# Reading an antibody interface with multicystatin

The target is multicystatin from Danaus, possibly a single domain of it, and the binder is an antibody Fv. All structures and binding effects here come from computation rather than measurement.

Target sequence: MELVYFVYGIFIFNALFYSPVTAHVIGGEVEMDPNDPKYYAWAQEALDKQIGQEKLLVAVVTKATEQLVQGLITRLNFVAQSRDGNYLLICNAKIFEPLYSTRKEMEVDCQLPLTR

Starting design: VH: EVKLVESGGGLGQPGGSLRLSCATSGFTFAYSNMNWARQPPGKALEWLGFIKDKSRGETTEYSASVKGRFTISRDNSQGILYLQMNTLRAEDSATYYCARDDFDYDSYWGQGTSVTVSS VL: DVLMTQTPLSLPVSLGDQASISCRFSQSILYPNGNSYVEWYLQKSGQSPKLLIYKVSNRASGVPDRFSGSGSGTDFTLKISRVEAEDLGVYYCFQATHSPYTFGGGTKLEIK

The two are predicted to dock like this:
């Protein structure tokens, strides 16, 4: 008659997914605070490294997630602006931090607005 | 531009202590992993340890040669990396380098600071 | 700890020769994501080390394409297709897959 506790354990675990303190713990993607300064810094470094030093500036990080997968994957959605201010790009970055290494890896992809 | 400048080297006594500093600029230090390495005169490079960034708890790892004697720390507000060297030995005589990890490895090294421990 | 053997310790060459440097580790450097965090550094006399190759085969910014890296598992190789005078110095392999990280003993590339 303890099958109910097992089911409640599953429901409690699901309810904890919506808590800001208790994120998804089973390798799921966890929503993070996009205003955390580390995400701005990492997005800017990704742009500088892959596109060119100070060619694009991070305007705002709109979404950040983290995922534990024998390492940590950080996914950032952000808006970048050309240095002259004339256009915006919609960008996504993926950052991988291996468990046993301090060597971060990244991908960034930016799409030019089709409009205007 | 990224810049790393080590200081605090000099003469040490066996059993004594020295603290090395690595002043940084041109990057967001608080969110970067940092390493120390050394090179005895005429010998191979030796990795000493790392300290992870602020978002990863600034956890440290050390080589067996210095574990328990050396401590890596960081001041994220000033952008300074430290190496506290205790219980100095003659074999600790070397040029000491700080190094920053970067995304996709534009690895950055300082110019080094020399430590000599009298025998 | 991961141990490694870097060979040769000294590599005399003539300019224009191909050079090959080997690094063998005591255990696999393969990380579960499929990457191996093997790096090659060049240190010229009186200078700090400079990164040449990361993740086995990727050239760092500004490194000429005559440098190439290869290998898997425990065995890794740096090749220089045509040695130039600016390539002389001491080469180090390095692994950052397993803490503690380890440097090879070095290979001095020098003129015959």
């Amino acid at each position: 008659m303890e099958l109910v506790y097992f089911v409640y354990g599953i429901f409690i675990f699901n309810a904890l997914f919506y808590s800001p303190v208790t994120a998804h713990v089973i390798g799921g993607e966890v929503e993070m605070d996009p205003n955390d300064p580390k995400y701005y810094a990492w997005a800017q470094e990704a742009l500088d490294k892959q596109i060119g030093q100070e060619k694009l500036l991070v305007a705002v990080v709109t979404k950040a997630t983290e995922q534990l997968v024998q390492g940590l994957i950080t996914r950032l959605n952000f808006v970048a602006q050309s240095r002259d201010g004339n256009y915006l790009l919609i960008c996504n970055a993926k950052i991988f931090e291996p468990l046993y290494s301090t060597r971060k890896e990244m991908e960034v992809d930016c799409q030019l607005p089709l409009t205007r | 531009e990224v810049k790393l400048v080590e200081s605090g080297g000099g003469l040490g006594q066996p059993g004594g202590s020295l603290r090395l500093s690595c002043a940084t600029s041109g990057f967001t230090f608080a969110y970067s992993n940092m390493n120390w390495a050394r090179q005895p005169p005429g010998k191979a490079l030796e990795w000493l340890g790392f300290i992870k960034d602020k978002s990863r708890g600034e956890t440290t790892e050390y080589s067996a040669s210095v574990k328990g004697r050396f401590t890596i720390s960081r001041d994220n507000s000033q952008g300074i990396l430290y190496l506290q060297m205790n219980t100095l030995r003659a074999e600790d005589s070397a040029t000491y380098y700080c190094a920053r990890d970067d995304f996709d490895y534009d690895s950055y090294w300082g110019q080094g600071t020399s430590v000599t421990v009298s025998s | 700890d991961v141990l490694m053997t870097q060979t040769p310790l000294s590599l005399p060459v003539s300019l224009g020769d191909q050079a090959s440097i080997s690094c063998r580790f005591s255990q696999s450097i393969l990380y579960p994501n499929g990457n191996s965090y093997v790096e090659w550094y060049l240190q010229k006399s009186g200078q700090s080390p400079k990164l040449l190759i990361y993740k086995v085969s990727n050239r760092a910014s500004g490194v000429p394409d005559r440098f190439s890296g290869s290998g898997s598992g425990t065995d890794f190789t740096l090749k220089i297709s045509r040695v130039e005078a600016e390539d002389l110095g001491v080469y180090y392999c390095f692994q950052a897959t397993h803490s503690p990280y380890t440097f090879g003993g070095g290979t001095k590339l020098e003129i015959k």

Numbering runs sequentially along each chain rather than by an antibody scheme. Binder residues carry VH or VL, and unlabelled residues belong to the target.

The starting design surrounds the target's Leu99 to Lys104 loop. VH Asn33 and VH Asp101 hydrogen-bond to Thr102, VH Asp53 pairs with Lys104, and VL Glu39 pairs with Arg103. VH Tyr31 and VH Phe103 rest against the helix bearing Trp42, while VL Tyr31 and VL Tyr37 cover Pro98. Each trial mutates the best design so far, called the parent sequence.

## 1. VH Y31T + VH D104E + VL E39S

These mutations send predicted affinity sharply down. In the parent sequence, VH Tyr31 covers Pro37, Lys38, Ala41 and Trp42, VH Asp104 touches Lys49 and Met106, and VL Glu39 pairs with Arg103. The mutant cannot be placed reliably, so lost aromatic surface and lost charge are only plausible causes.

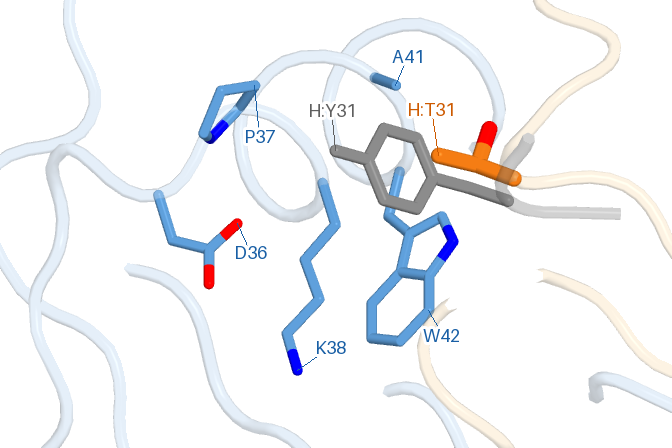
VH Y31T near Pro37, Lys38 and Trp42, with the old side chain gray, the new one orange and target residues blue. The close-ups each come from a single predicted structure, whose polar contacts are dashed; the description keeps to bonds found in a majority of the models.

## 2. VH D53K + VL N35D

The model reports severely impaired binding for this pair. VH Asp53, in CDR-H2, pairs with Lys104, and VL Asn35, in CDR-L1, hydrogen-bonds to Glu105. No dependable complex emerges, but each replacement could set like charges against each other.

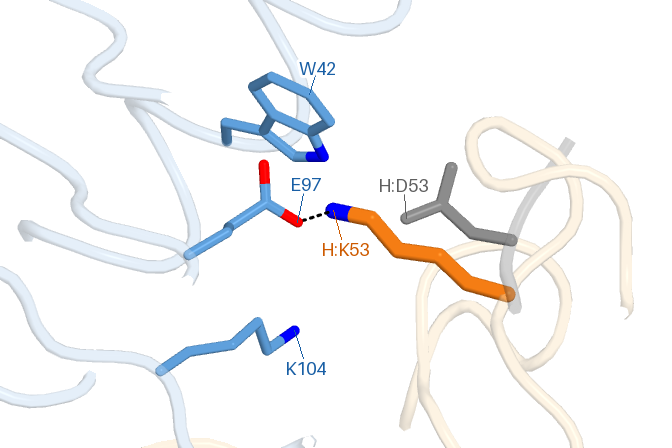
VH D53K near Glu97 and Lys104.

## 3. VH N35Y + VH R56E

Against the parent sequence, this pair likely ties on binding. VH Asn35 only grazes the target, and tyrosine makes no lasting contact. VH Glu56 gives up arginine's salt bridges to Glu66 and Glu97 and sits near the latter's negative charge. A new bridge from VH Asp102 to Lys104 may compensate.

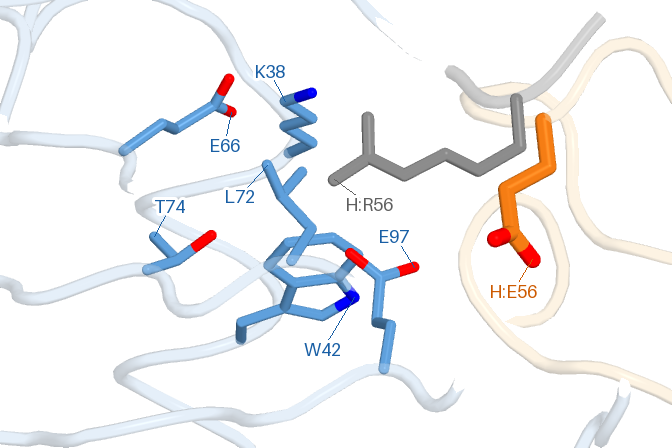
VH R56E near Lys38, Glu66 and Glu97.

## 4. VL A96S + VL Y101L

The binder with these CDR-L3 mutations is predicted to outbind the parent sequence. VL Ser96 rests against Ser101, replacing alanine's backbone bond there and its contact with Arg103. VL Leu101 trades tyrosine's bond to the Thr102 backbone for packing against Tyr100. VH Asn35 and VH Lys52 gain hydrogen bonds to the same loop, suggesting that it seats better. Both mutations carry forward.

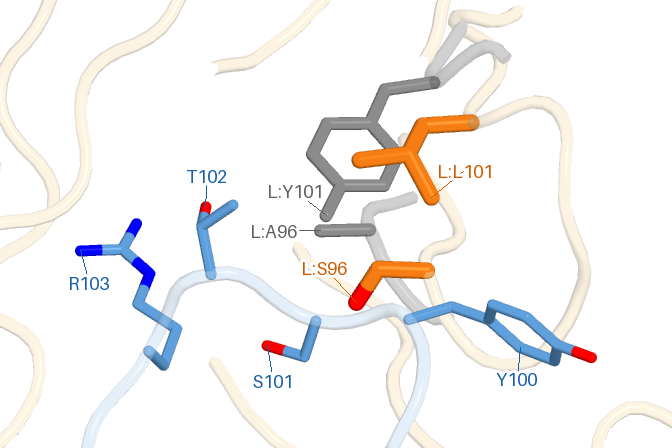
VL Y101L and VL A96S beside the Tyr100 to Arg103 stretch.

## 5. VH K52N + VL E39F

This binder is expected to bind far more weakly than the parent sequence. VH Lys52 bonds to the Ser101 backbone and VL Glu39 pairs with Arg103, whereas neither replacement holds a contact. Asparagine may be too short, and phenylalanine cannot balance arginine's charge.

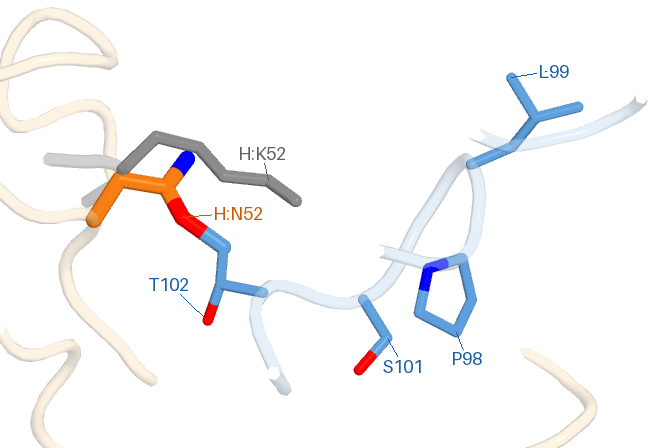
VH K52N near Pro98, Ser101 and Thr102.

## 6. VH Y31N + VL Y37S

Predicted affinity goes down with these CDR-H1 and CDR-L1 mutations. VH Asn31 keeps a backbone bond to Lys104 but loses tyrosine's contacts with Pro37, Lys38 and Trp42. VL Ser37 merely brushes Ser101, abandoning Pro98 and Glu105. The small side chains probably leave too much surface uncovered.

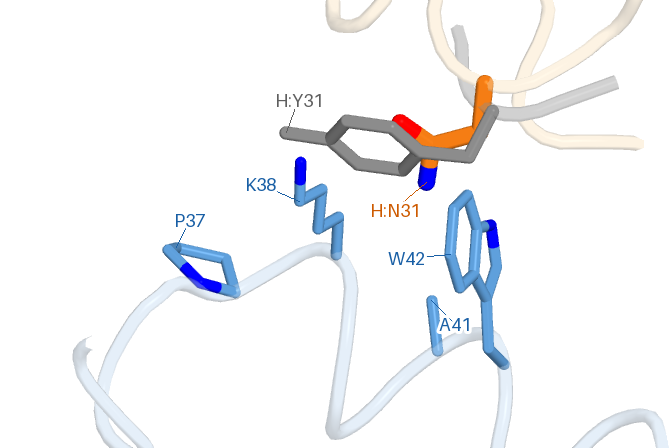
VH Y31N near Pro37, Lys38 and Trp42.

## 7. VH D101L + VL P32S

The model reports improved binding for this pair. In CDR-H3, VH Leu101 bonds to Thr102 through its backbone and lies against Arg103, as aspartate did, but packs less on Thr102. Leucine may suit arginine's hydrocarbon stem and cost less to bury. In CDR-L1, VL Ser32 turns proline's packing on Gln70 into a hydrogen bond. Either could explain the gain, and both carry forward.

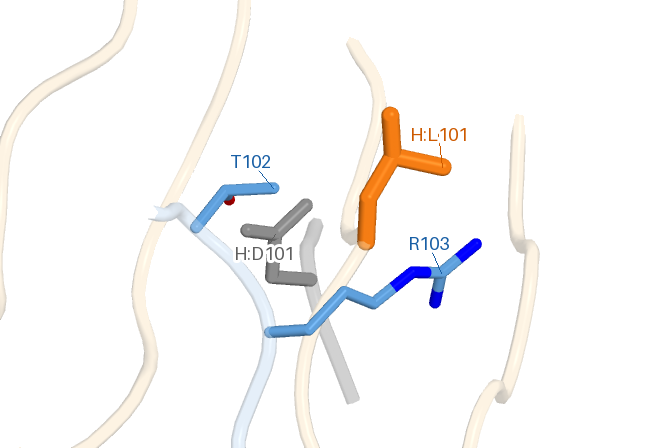
VH D101L beside Thr102 and Arg103.

## 8. VH N33K + VH R56Y

Against the parent sequence, this pair likely loses heavily on binding. VH Lys33 gains a bridge to Glu97 and shifts asparagine's bond from the Thr102 backbone to that of Ser101. VH Tyr56 still touches Leu72 and Glu97 but forfeits arginine's salt bridges, and VH Asp53 loses Lys104. Since trial 3 tolerates losing the arginine, a disturbed loop fit may matter more.

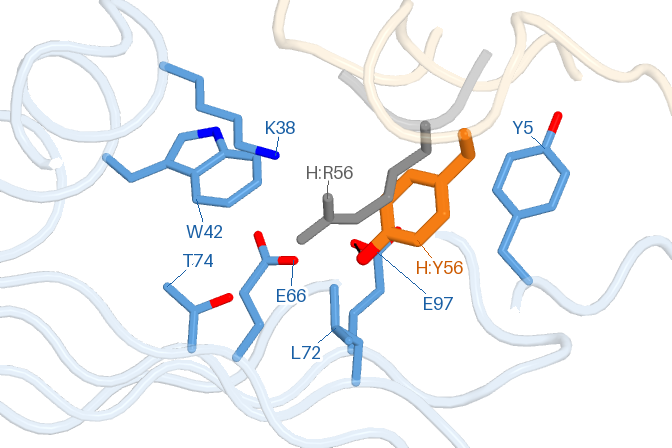
VH R56Y near Glu66, Leu72 and Glu97.

## 9. VH F50L + VH Y105K

The binder with these mutations is predicted to fall far short of the parent sequence. VH Leu50 keeps phenylalanine's contact with Thr102 but loses Tyr100. VH Lys105 exchanges tyrosine's packing on Arg103 and Glu105 for a hydrogen bond to Gln50. That bond seems poor payment for the aromatic surface removed.

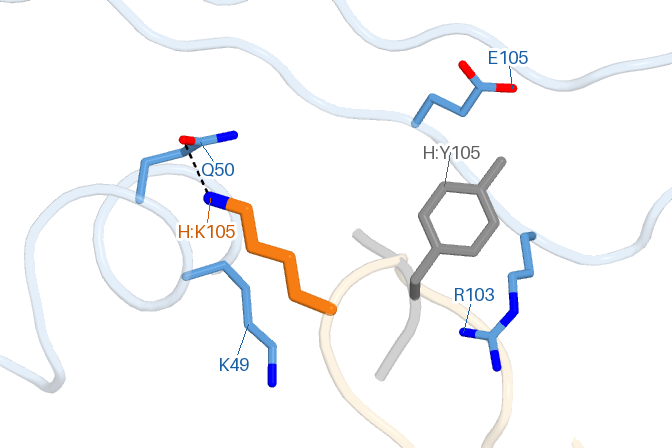
VH Y105K near Gln50, Arg103 and Glu105.

## 10. VH D53K + VH D104R

This binder is expected to bind much more weakly than the parent sequence. VH Asp53 pairs with Lys104, while VH Asp104 bonds to Gln50 and the Lys104 backbone and touches Met106. The mutant has no trustworthy placement, though turning acids into bases near Lys49 and Lys104 plausibly causes repulsion.

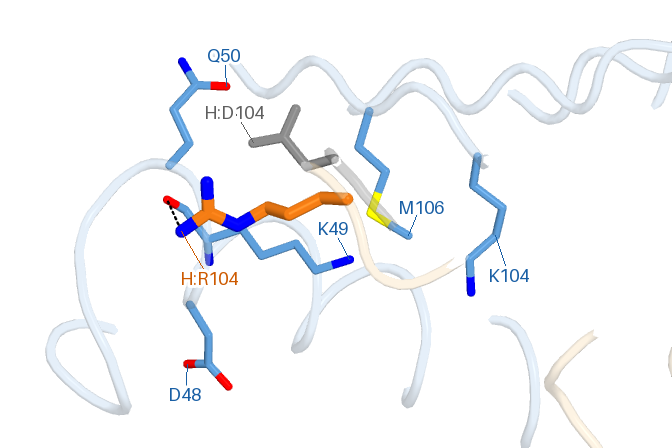
VH D104R near Lys49, Gln50 and Lys104.

## 11. VH L101Y + VL E39P

Predicted affinity drops steeply with this pair. VH Leu101 and VL Glu39 both contact Arg103, and without them no convincing complex forms. Tyrosine may crowd the site, while proline removes the counter-charge and may distort the VL strand.

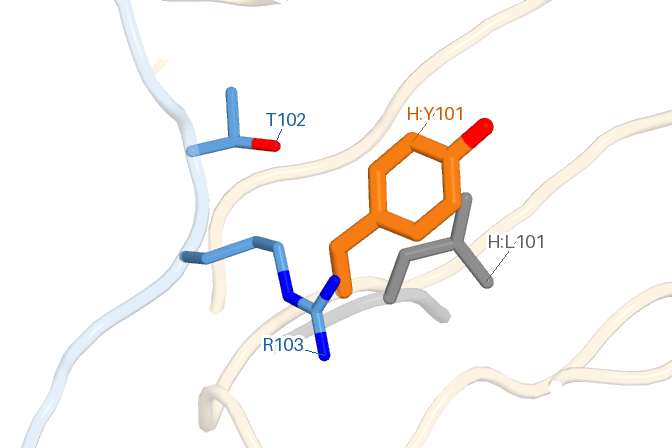
VH L101Y beside Thr102 and Arg103.

## 12. VH D53W + VH R56L + VL E39T

The model reports badly impaired binding for these mutations. They remove the salt-bridge partners of Lys104 (VH Asp53), Glu66 and Glu97 (VH Arg56), and Arg103 (VL Glu39). The new contacts are too uncertain to read, but uncharged replacements probably suit this charged surface poorly.

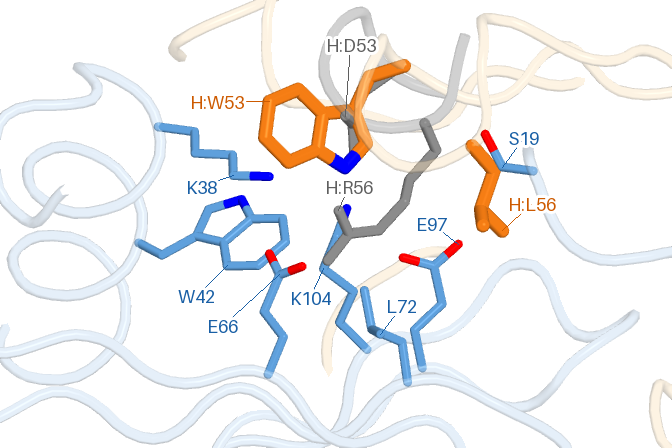
VH R56L and VH D53W near Glu66, Glu97 and Lys104.

## 13. VH D106T + VL L101Q

Against the parent sequence, this pair likely wins on binding. VH Thr106, in CDR-H3, keeps the backbone bond to Arg103 and sheds both aspartate's bridge to Lys49 and its clash of charge with Glu45. VL Leu101 by now only skims the target, whereas glutamine bonds to the Thr102 backbone. Less repulsion and an added bond may each help, and both mutations carry forward.

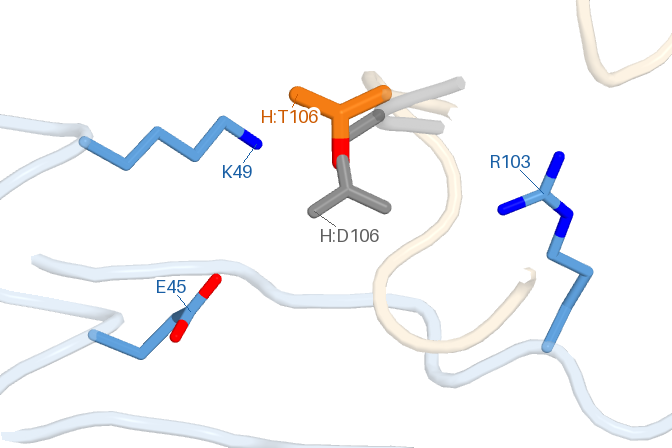
VH D106T near Glu45, Lys49 and Arg103.

## 14. VH A30G + VH R56K + VH D102E

The binder with these mutations is predicted to outbind the parent sequence. VH position 30 makes no lasting contact either way, and VH Glu102 preserves aspartate's hold on Lys104. VH Lys56 leaves Glu66, Leu72 and Lys38 but keeps the Glu97 bridge, now near the like charge of Lys104. VH Asn33 and VH Lys52 also engage Glu97, which may outweigh VH Tyr31 losing Trp42. The mutations carry forward together, with none individually credited.

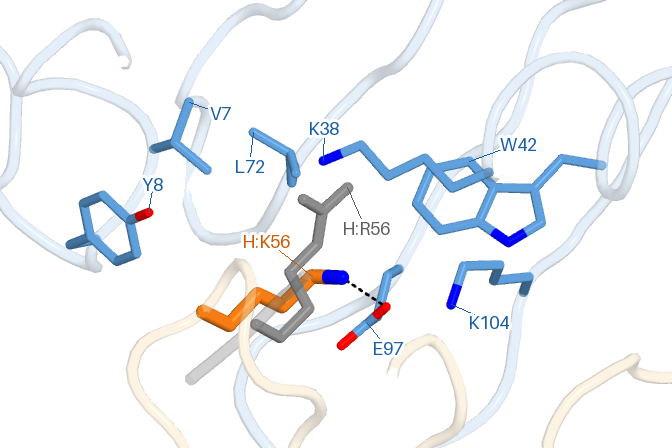
VH R56K near Lys38, Glu97 and Lys104.

## 15. VH N33H + VL Y37R

This binder is expected to bind more weakly than the parent sequence. VH His33 keeps asparagine's bond to Glu97 but loses the one to the Thr102 backbone. VL Arg37 retains tyrosine's packing on Pro98 and Glu105, adding a bridge to Glu105 and bonds to Ser101 and the Arg103 backbone. The contacts do not readily explain the decline.

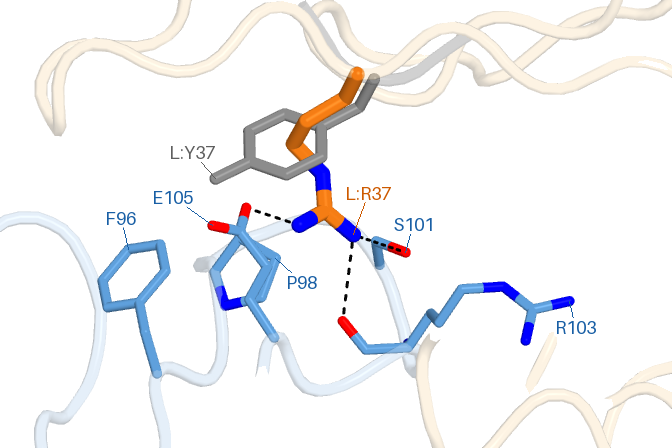
VL Y37R near Pro98, Arg103 and Glu105.

## 16. VH D104Y + VH Y105K

Predicted affinity falls with these CDR-H3 mutations. VH Tyr104 packs along Arg103 to Glu105 but lacks aspartate's Lys49 bridge and backbone bond to Lys104. VH Lys105 hardly reaches Lys49 and Gln50, whereas tyrosine covers Glu45, Lys49 and Met106. The loop probably loses its grip on the helix.

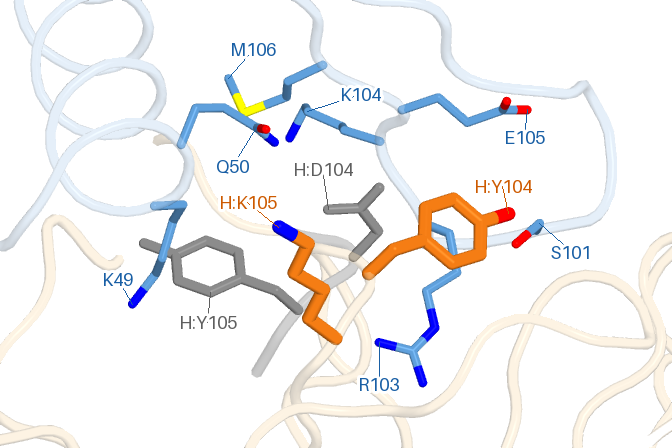
VH D104Y and VH Y105K near Lys49, Lys104 and Met106.

## What the target asks of a binder

The best design comes from trial 14, with a confidently modelled interface and predicted binding far better than the start. It carries VH A30G + R56K + D101L + D102E + D106T and VL P32S + A96S + Y101Q.

Final design: VH: EVKLVESGGGLGQPGGSLRLSCATSGFTFGYSNMNWARQPPGKALEWLGFIKDKSKGETTEYSASVKGRFTISRDNSQGILYLQMNTLRAEDSATYYCARLEFDYTSYWGQGTSVTVSS VL: DVLMTQTPLSLPVSLGDQASISCRFSQSILYSNGNSYVEWYLQKSGQSPKLLIYKVSNRASGVPDRFSGSGSGTDFTLKISRVEAEDLGVYYCFQSTHSPQTFGGGTKLEIK

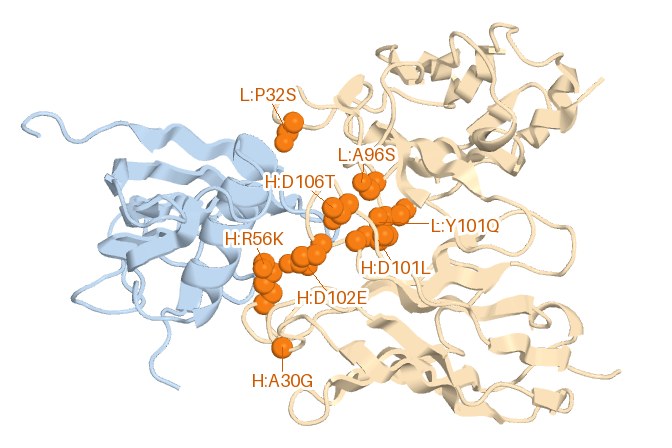
The final complex, with the target pale blue, the binder pale orange and side chains that differ from the start as orange spheres.

The predictions favor a close fit around Glu97 to Glu105. VH Asn33 and VL Gln101 bond to that stretch's backbone, VH Leu101 lies against Arg103, and lysines at VH 52 and 56 meet Glu97, although the charge at VH 56 appears dispensable. Acids suit VL 39, VH 102 and VH 104, facing Arg103, Lys104 and Lys49 respectively, while neutral threonine suits VH 106. Aromatics at VH 31, 50, 103 and 105 and VL 31 and 37 cover the helix, Pro98 and Tyr100.

The predictions disfavor replacing VL Glu39 or VH Asp53, since every such variant fares far worse, even though VH Asp53 forms no salt bridge in the final model. They also discourage enlarging VH Asn33, stripping away contacting aromatics and adding positive charge at VH 104 or 105. Because every trial combines mutations, these preferences remain inferences about individual positions.